# Editing a nanobody against an archaeal transcriptional regulator

The target is a putative transcriptional regulator from Candidatus Nitrososphaera evergladensis, or possibly one domain of it.

Target sequence: MSKKGFYEILKYIDSRGPLHYNDILRHAQGTKVVDSRGQVNIIVNGLTSLGLLDRAVSLDKPVRTSYSISKKGKLVLEFLMRLEKEA

Starting nanobody, numbered sequentially rather than by an antibody scheme: QVQLQESGGGLVQAGESLRLSCAASGGTISDYNMGWFRQAPGKEREFVASINWNGVTYYAMDFVKGRFTISRDNSKNTLYLQMNSLKPEDTAVYYCAAEDNGTWVNIAGAYDYWGQGTQVTVSS

Folding the sequences together gives this model.
Amino acid sequence: MSKKGFYEILKYIDSRGPLHYNDILRHAQGTKVVDSRGQVNIIVNGLTSLGLLDRAVSLDKPVRTSYSISKKGKLVLEFLMRLEKEA
Amino acid sequence: QVQLQESGGGLVQAGESLRLSCAASGGTISDYNMGWFRQAPGKEREFVASINWNGVTYYAMDFVKGRFTISRDNSKNTLYLQMNSLKPEDTAVYYCAAEDNGTWVNIAGAYDYWGQGTQVTVSS
């Protein structure tokens, strides 16, 4: 998992969330943040397992997950943004 | 550990309104994703509405969204559910819940902290 892919996807969700998976995928591919579609899935699953994203299930069909930044995710993002500015 | 206490339930006539409150202690509600769930006799507990730590709201179905409003007052550390145009099918025990794990905001199984519930009964 690249540091840039992880950081850029978390930042996008913070700025534009709630987002469906396909919204995240289109952004990551369009901006070349990732090399492949599989990397987006790995990053989103990683962010989720770390507790950095909140999820909601739609009741409409097709059933979809929407993602938004969790409180922990926001704190992590703010820390990473500070490190970027000081580098 | 956050503790939750619901109030404001009771017996009302169809078409009337109720406001439920959920007072939190031992934790700050803006640190949590907060939700309302309800359970009617013989049914499973179902999602009503939630408000995440950042203030984003979620509602179960369109008919609930048009009649029910979730809100919070961080200065009072209290979550609210405004229920308008009540119907007999809204009769249930209403539960306040909280979670801070960054999981599902509209699934009961994702919530770790629960109140004891308040009964809402809507007569025809």
């Amino acid at each position: 998992m690249s540091k840039k892919g992880f950081y850029e996807i978390l930042k996008y969700i913070d700025s534009r969330g709630p987002l469906h998976y396909n919204d995240i995928l289109r952004h990551a591919q369009g901006t070349k943040v990732v090399d492949s579609r599989g990397q987006v899935n790995i990053i989103v699953n990683g962010l989720t397992s770390l507790g950095l994203l909140d999820r909601a299930v739609s009741l409409d069909k097709p059933v979809r997950t929407s993602y938004s930044i969790s409180k922990k995710g926001k704190l992590v993002l703010e820390f990473l943004m500070r490190l970027e500015k000081e580098a | 550990q956050v503790q939750l206490q619901e109030s404001g339930g009771g017996l009302v006539q169809a078409g009337e309104s109720l406001r439920l409150s959920c007072a939190a202690s031992g934790g700050t509600i803006s640190d949590y994703n907060m939700g309302w769930f309800r359970q009617a006799p013989g049914k499973e507990r179902e999602f009503v509405a939630s408000i995440n730590w950042n203030g984003v709201t979620y509602y179960a179905m369109d008919f609930v969204k048009g009649r029910f409003t979730i809100s919070r007052d961080n200065s009072k550390n209290t979550l609210y559910l405004q229920m308008n145009s009540l119907k007999p099918e809204d009769t249930a025990v209403y539960y306040c819940a909280a979670e801070d794990n960054g999981t599902w905001v509209n699934i009961a199984g994702a919530y770790d902290y629960w109140g004891q519930g308040t009964q809402v009964t809507v007569s025809s």

Every structure and binding effect described here is a computed prediction, and none has been measured.

## Y to A at position 58

Q: The binder's Y58, in CDR2, rests against A56 on a target strand. What happens when alanine replaces it?

A: The variant ranks worse than the starting design, and the model cannot place it on the target with confidence. A methyl group probably covers too little of the surface that the ring reaches.

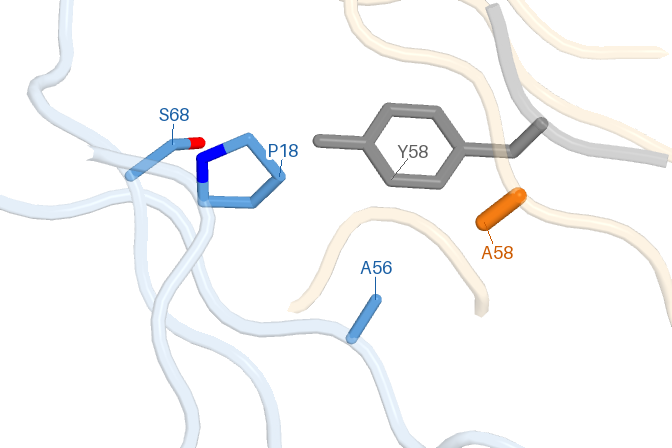
Y to A at position 58 near the target's P18, A56 and S68, with the old side chain gray, the new one orange and target residues blue. Dashes in these pictures mark polar contacts in a single prediction; only those that persist from model to model count as bonds in the text.

## I to A at position 107

Q: In CDR3, the binder's I107 leans on the target's V57. How does alanine fare here?

A: Predicted affinity decreases, and no reliable binding arrangement emerges. Isoleucine and valine make a natural hydrophobic pair, which the shorter side chain likely gives up.

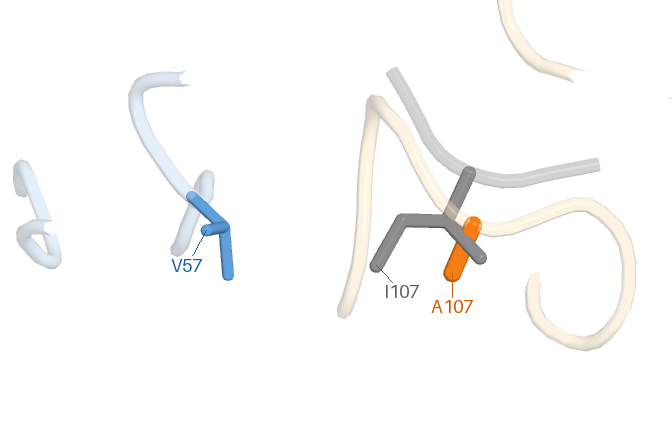
I to A at position 107, with the target's V57.

## N to M at position 106

Q: The binder's N106, also in CDR3, touches the target's A56 and hydrogen-bonds to the backbone of V57. What does methionine do in its place?

A: It makes a far poorer predicted binder, with an uncertain position on the target. Methionine has no amide to pair with that backbone, which may explain the drop.

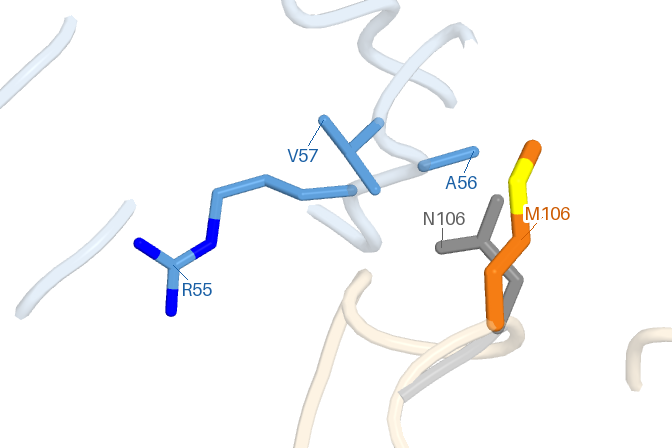
N to M at position 106, overlaid on the earlier design's pose with the target's R55, A56 and V57.

## W to Q at position 104

Q: The binder's W104 spreads from CDR3 across the target's R55, A56, V57 and T65. What follows from a change to glutamine?

A: The variant ranks about the same and is not carried forward. Q104 keeps only the V57 contact, while the binder's V105 loses the target's A56 and its I107 loses V57. Meanwhile, hydrogen bonds appear from the binder's N52 to the target's D54 and S68, and from its Y58 to the target's S66. These gains may offset the lost packing.

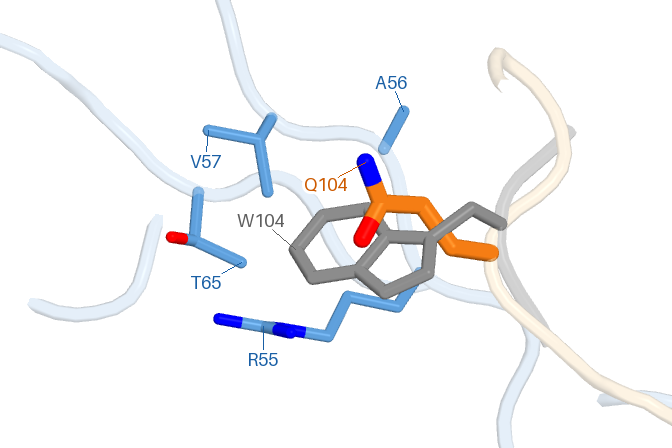
W to Q at position 104, with the target's R55, A56, V57 and T65.

## W to R at position 53

Q: In CDR2, the binder's W53 hydrogen-bonds to the backbone of the target's I69 and lies against I69, S70, K71 and K74, where a strand leads into a helix. How does arginine compare?

A: The edit is predicted to be very harmful, and the modelled complex is unreliable. Arginine probably cannot reproduce the broad ring's fit, and it would bring positive charge near two target lysines.

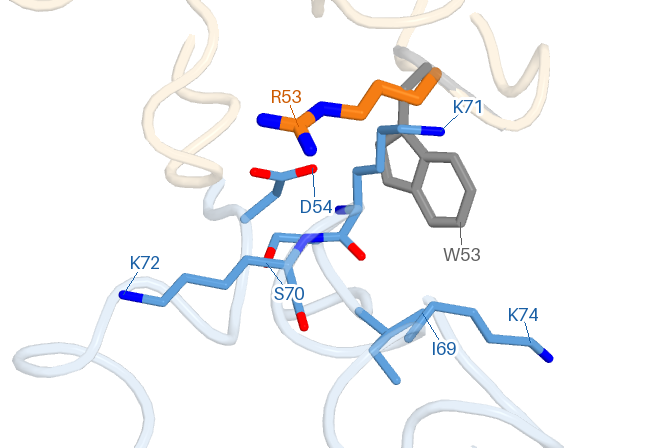
W to R at position 53, overlaid on the earlier design's pose with the target's D54, I69, S70, K71, K72 and K74.

## E to S at position 99

Q: The binder's E99, in CDR3, sits close to the target's D54, and both are negatively charged. What is the effect of serine?

A: Predicted affinity increases, making this the best design so far, and later variants inherit the edit. S99 makes no consistent contact with the target. The benefit therefore seems to come from removing the repulsion.

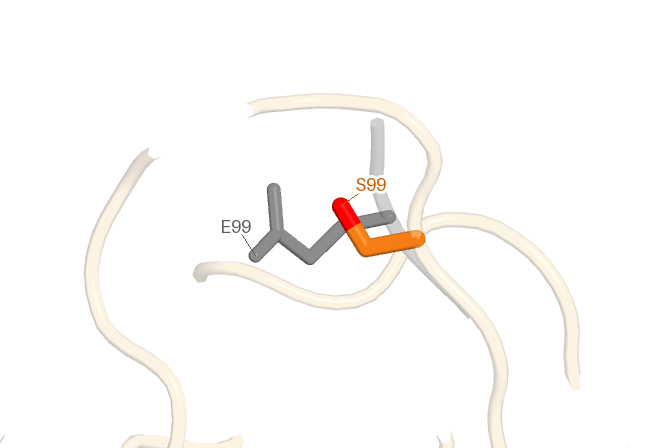
E to S at position 99, with no target residue near enough to be drawn.

## Y to Q at position 58

Q: In the best design so far, the binder's Y58 touches the target's A56 and also hydrogen-bonds to S68. How does glutamine perform?

A: It is far inferior by the score, and the model finds no convincing placement. Glutamine can form hydrogen bonds, but it likely lacks the reach and flat surface to serve both target residues.

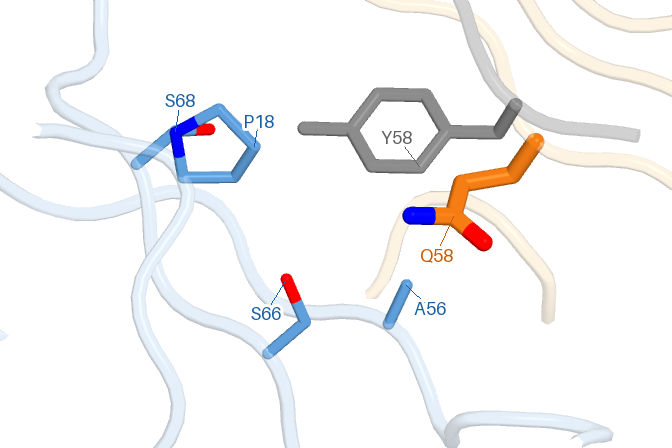
Y to Q at position 58, with the target's P18, A56, S66 and S68.

## T to A at position 103

Q: The binder's T103, in CDR3, forms a backbone-to-backbone hydrogen bond with the target's R55. What happens with alanine?

A: The edit is predicted to be harmless but no real help, so threonine stays. A103 keeps the R55 bond, and its backbone also bonds to the target's D54. Main-chain bonds like these plausibly need little from the threonine side chain.

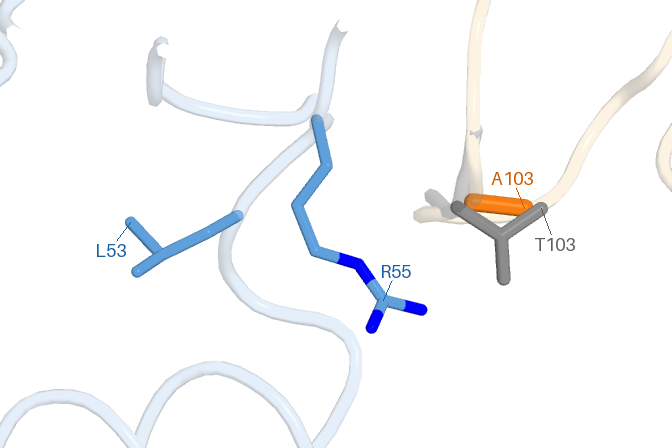
T to A at position 103, with the target's L53 and R55.

## Y to I at position 58

Q: What does isoleucine make of the site where the binder's Y58 meets the target's A56 and bonds to S68?

A: This variant is a poorer predicted binder than the best design so far. I58 only grazes A56 and cannot form the S68 bond, and the binder's I107 loses contact with the target's V57. Hydrophobic character alone appears to be insufficient.

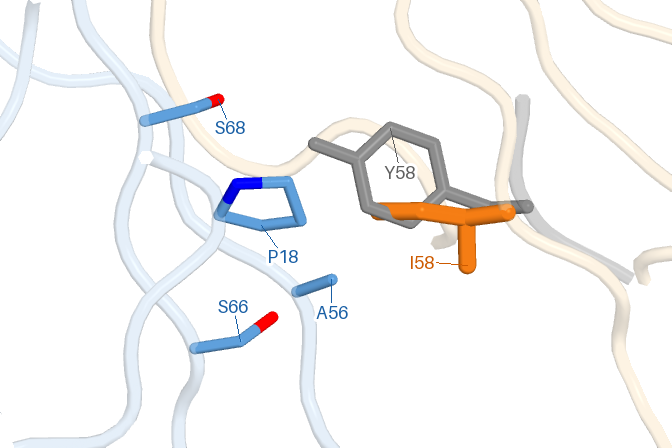
Y to I at position 58, with the target's P18, A56, S66 and S68.

## G to Y at position 102

Q: The binder's G102, in CDR3, brushes the target's G51, L53, D54 and S70. What comes of putting tyrosine here?

A: Predicted affinity decreases sharply, with no trustworthy model of the complex. The loop may run too close to the target to fit a ring, or it may need a backbone shape that glycine adopts most easily.

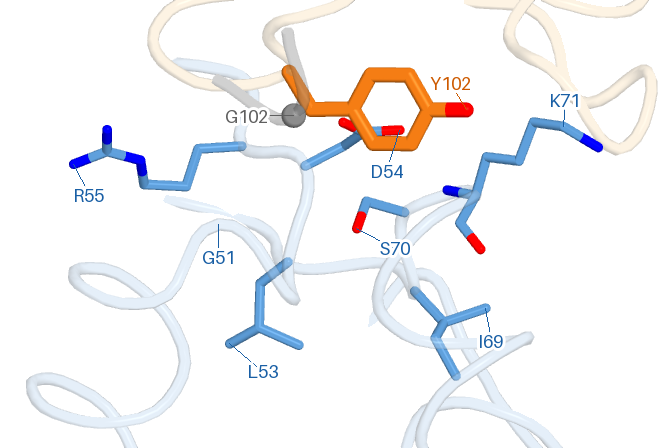
G to Y at position 102, overlaid on the earlier design's pose with the target's G51, L53, D54, R55, I69, S70 and K71.

## N to W at position 106

Q: The binder's N106 now touches the target's A56 and V57 and bonds to the V57 backbone. How does tryptophan do?

A: The variant ranks far worse, and where it would bind is unclear. Tryptophan has a hydrogen-bond donor, but its bulky ring probably cannot present it where the compact amide sits.

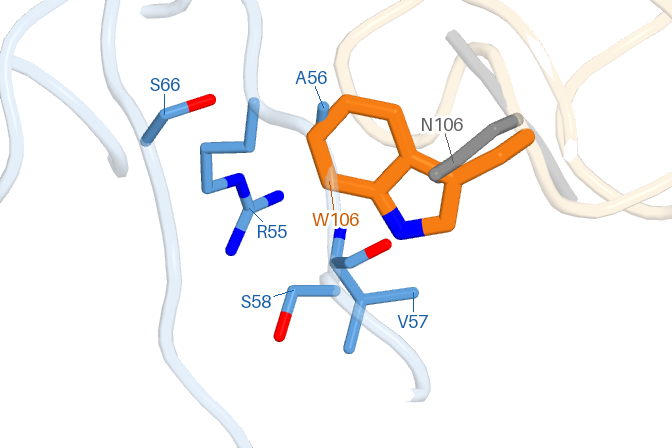
N to W at position 106, overlaid on the earlier design's pose with the target's R55, A56, V57, S58 and S66.

## W to Y at position 53

Q: The binder's W53 bonds to the target's I69 backbone and contacts I69, S70, K71 and K74. What does tyrosine change?

A: The result is a much poorer predicted binder that the model cannot position reliably. Tyrosine is aromatic too, but its ring is smaller and its donor sits elsewhere. The site seems to need tryptophan's particular geometry.

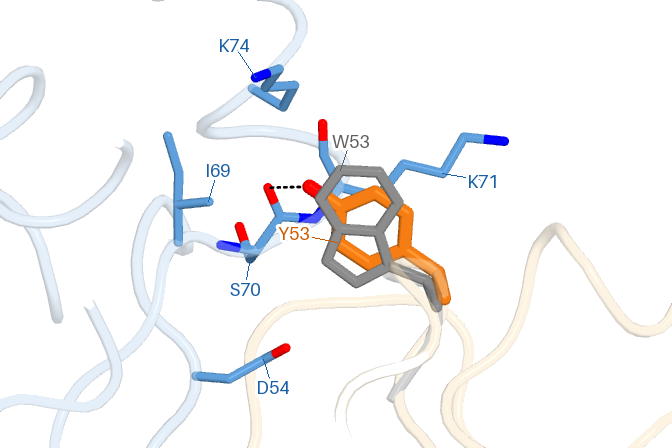
W to Y at position 53, with the target's D54, I69, S70, K71 and K74.

## N to T at position 101

Q: The binder's N101, in CDR3, makes only glancing contact with the target's D54. How does threonine compare?

A: It ranks far better, and the variant takes over as the best design so far. T101 nestles against the target's S70 and K71 and hydrogen-bonds to the K71 backbone. Backbone NH groups at the start of a helix often lack partners, and threonine's short, hydroxyl-bearing side chain likely suits such a spot.

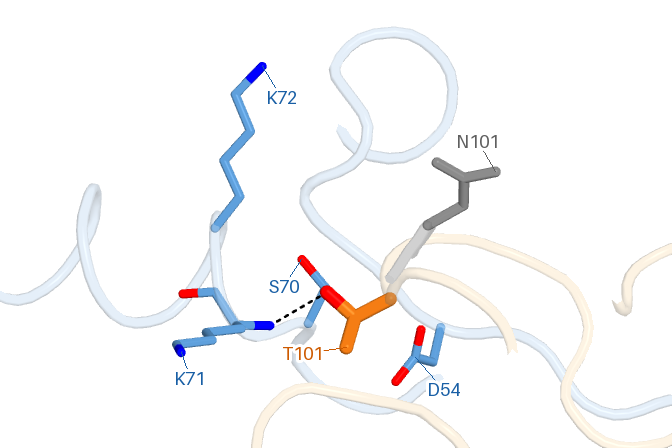
N to T at position 101, with the target's D54, S70, K71 and K72.

## N to L at position 106

Q: The binder's N106 still contacts the target's A56 and bonds to the V57 backbone. What is the outcome with leucine?

A: Leucine is predicted to be very harmful, leaving the binding arrangement in doubt. It resembles asparagine in shape but has no polar group. Together with methionine and tryptophan, this suggests that the position needs a well-placed hydrogen bond more than hydrophobic surface.

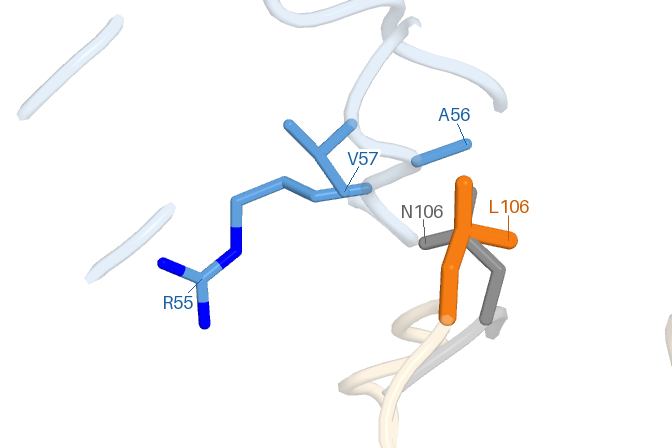
N to L at position 106, overlaid on the earlier design's pose with the target's R55, A56 and V57.

## T to I at position 101

Q: The binder's T101 sits against the target's S70 and K71 and bonds to the K71 backbone. What happens with isoleucine?

A: Predicted affinity decreases steeply. I101 merely skims the target's D54. The binder's G102 also loses a backbone bond to D54, and its V56 loses contact with the target's P18. Isoleucine branches like threonine but is larger and has no hydroxyl, so small size and hydrogen bonding probably matter here.

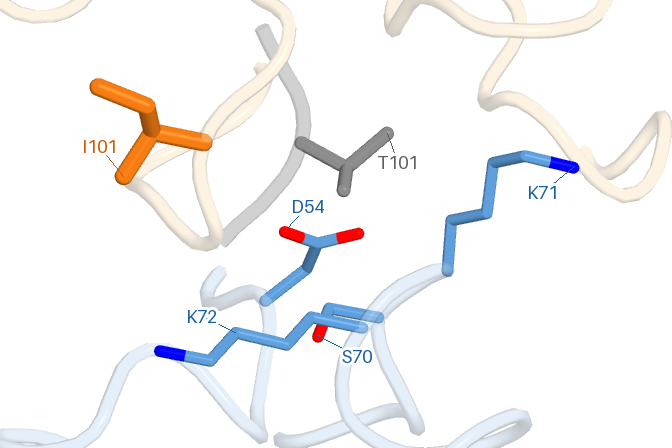
T to I at position 101, with the target's D54, S70, K71 and K72.

## W to Y at position 53, with T101 present

Q: The binder's W53 bonds to the target's I69 backbone and shares S70 and K71 with T101, while also touching K74. How does tyrosine fare in this setting?

A: By the score it is far inferior, again without a dependable placement. The contacts from T101 apparently cannot make up for losing tryptophan.

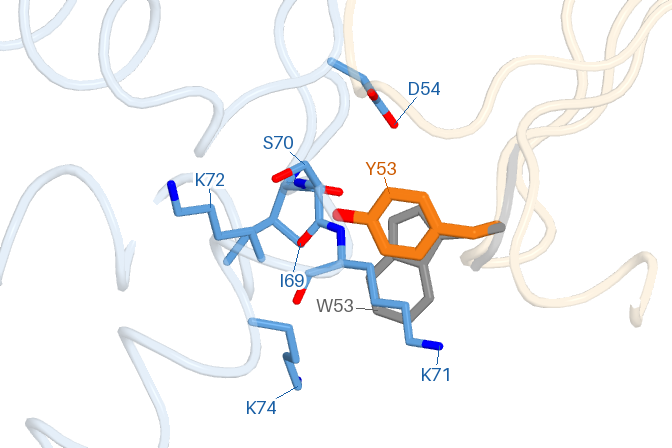
W to Y at position 53, overlaid on the earlier design's pose with the target's D54, I69, S70, K71, K72 and K74.

## Y to N at position 58

Q: The binder's Y58 continues to touch the target's A56 and bond to S68. What does asparagine do here?

A: The variant ranks far worse. N58 still touches A56, but the bond to S68 now comes from the binder's N52. The binder's T101 also loses its contacts with the target's S70 and K71, including the hydrogen bond. Tyrosine may help hold the whole nanobody in position, which would fit the decline with all four replacements.

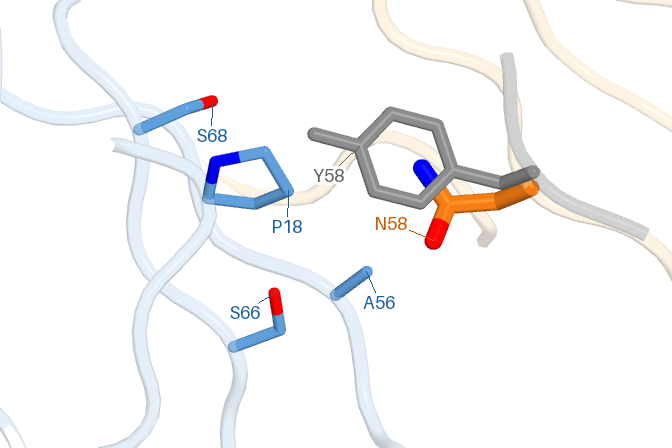
Y to N at position 58, with the target's P18, A56, S66 and S68.

## T to K at position 103

Q: The backbone of the binder's T103 now bonds to both D54 and R55 on the target. What is the effect of lysine?

A: The variant is superior by the score, and the edit is kept. K103 retains the R55 bond but not the one to D54. Elsewhere, the binder's N52 gains a bond to the target's D54, and its N106 gains contact with V57. Lysine forms no salt bridge, so its own contacts do not explain the improvement; a small adjustment of the loops is one possibility.

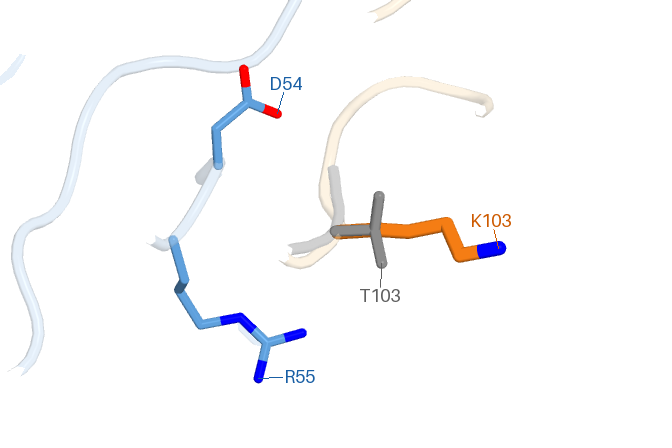
T to K at position 103, with the target's D54 and R55.

## W to R at position 53, with T101 and K103 present

Q: The binder's W53 still bonds to the target's I69 backbone and lies against S70, K71 and K74. How does arginine perform in this design?

A: Once more it gives a far poorer predicted binder, with no clear position on the target. Since neutral tyrosine also does badly, the loss of tryptophan's fit is a likelier common cause than charge.

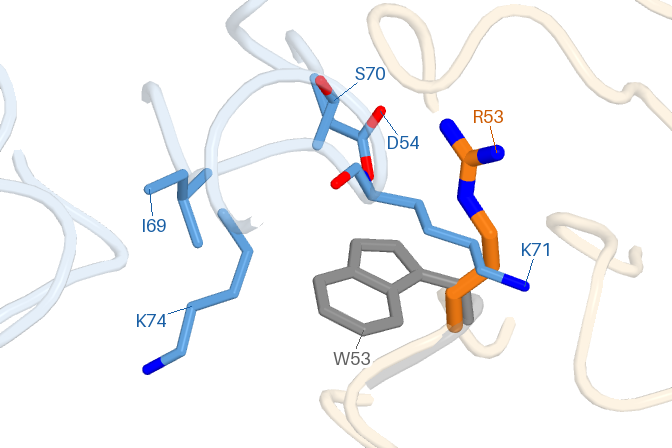
W to R at position 53, overlaid on the earlier design's pose with the target's D54, I69, S70, K71 and K74.

## The final design

The best design overall carries three CDR3 edits: E to S at position 99, N to T at position 101 and T to K at position 103. It ranks far better than the start, and its interface is predicted with confidence.

Final sequence: QVQLQESGGGLVQAGESLRLSCAASGGTISDYNMGWFRQAPGKEREFVASINWNGVTYYAMDFVKGRFTISRDNSKNTLYLQMNSLKPEDTAVYYCAASDTGKWVNIAGAYDYWGQGTQVTVSS

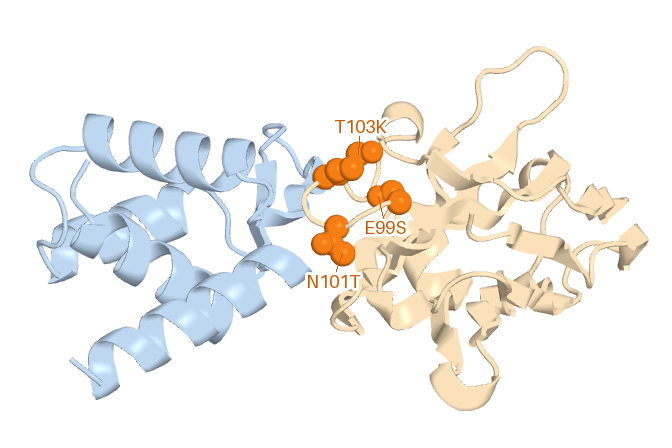
The whole final complex, with the target pale blue, the binder pale orange and the side chains that differ from the start as orange spheres.

## What this target wants from a binder

The predictions favor a binder that grips two neighboring features of the target, largely through hydrogen bonds to its backbone.

The first is the strand from D54 to V57. The binder's K103 and V105 pair with the R55 backbone, while its N33, N52 and G102 bond to D54. Along this strand, the predictions favor asparagine's compact amide at binder position 106, hydrophobic isoleucine at 107 and glycine at 102. They also prefer tyrosine at 58, which spans the target's A56 and S68. There is more freedom at 103, where lysine does best, and at 104, where glutamine roughly matches tryptophan despite touching less.

The second is the stretch from the target's I69 to K74, where a helix begins. Here the predictions favor tryptophan at binder position 53 and a small hydroxyl-bearing side chain, threonine, at 101. The binder's D31 adds a salt bridge to the target's K71, though no variant tests its worth.

The changes to avoid, by these predictions, are negative charge at binder position 99 near the target's D54, bulk at 102, hydrophobic replacements at 101 or 106, and smaller side chains at 58 or 107. At 53, even tyrosine is predicted to be a poor substitute for tryptophan.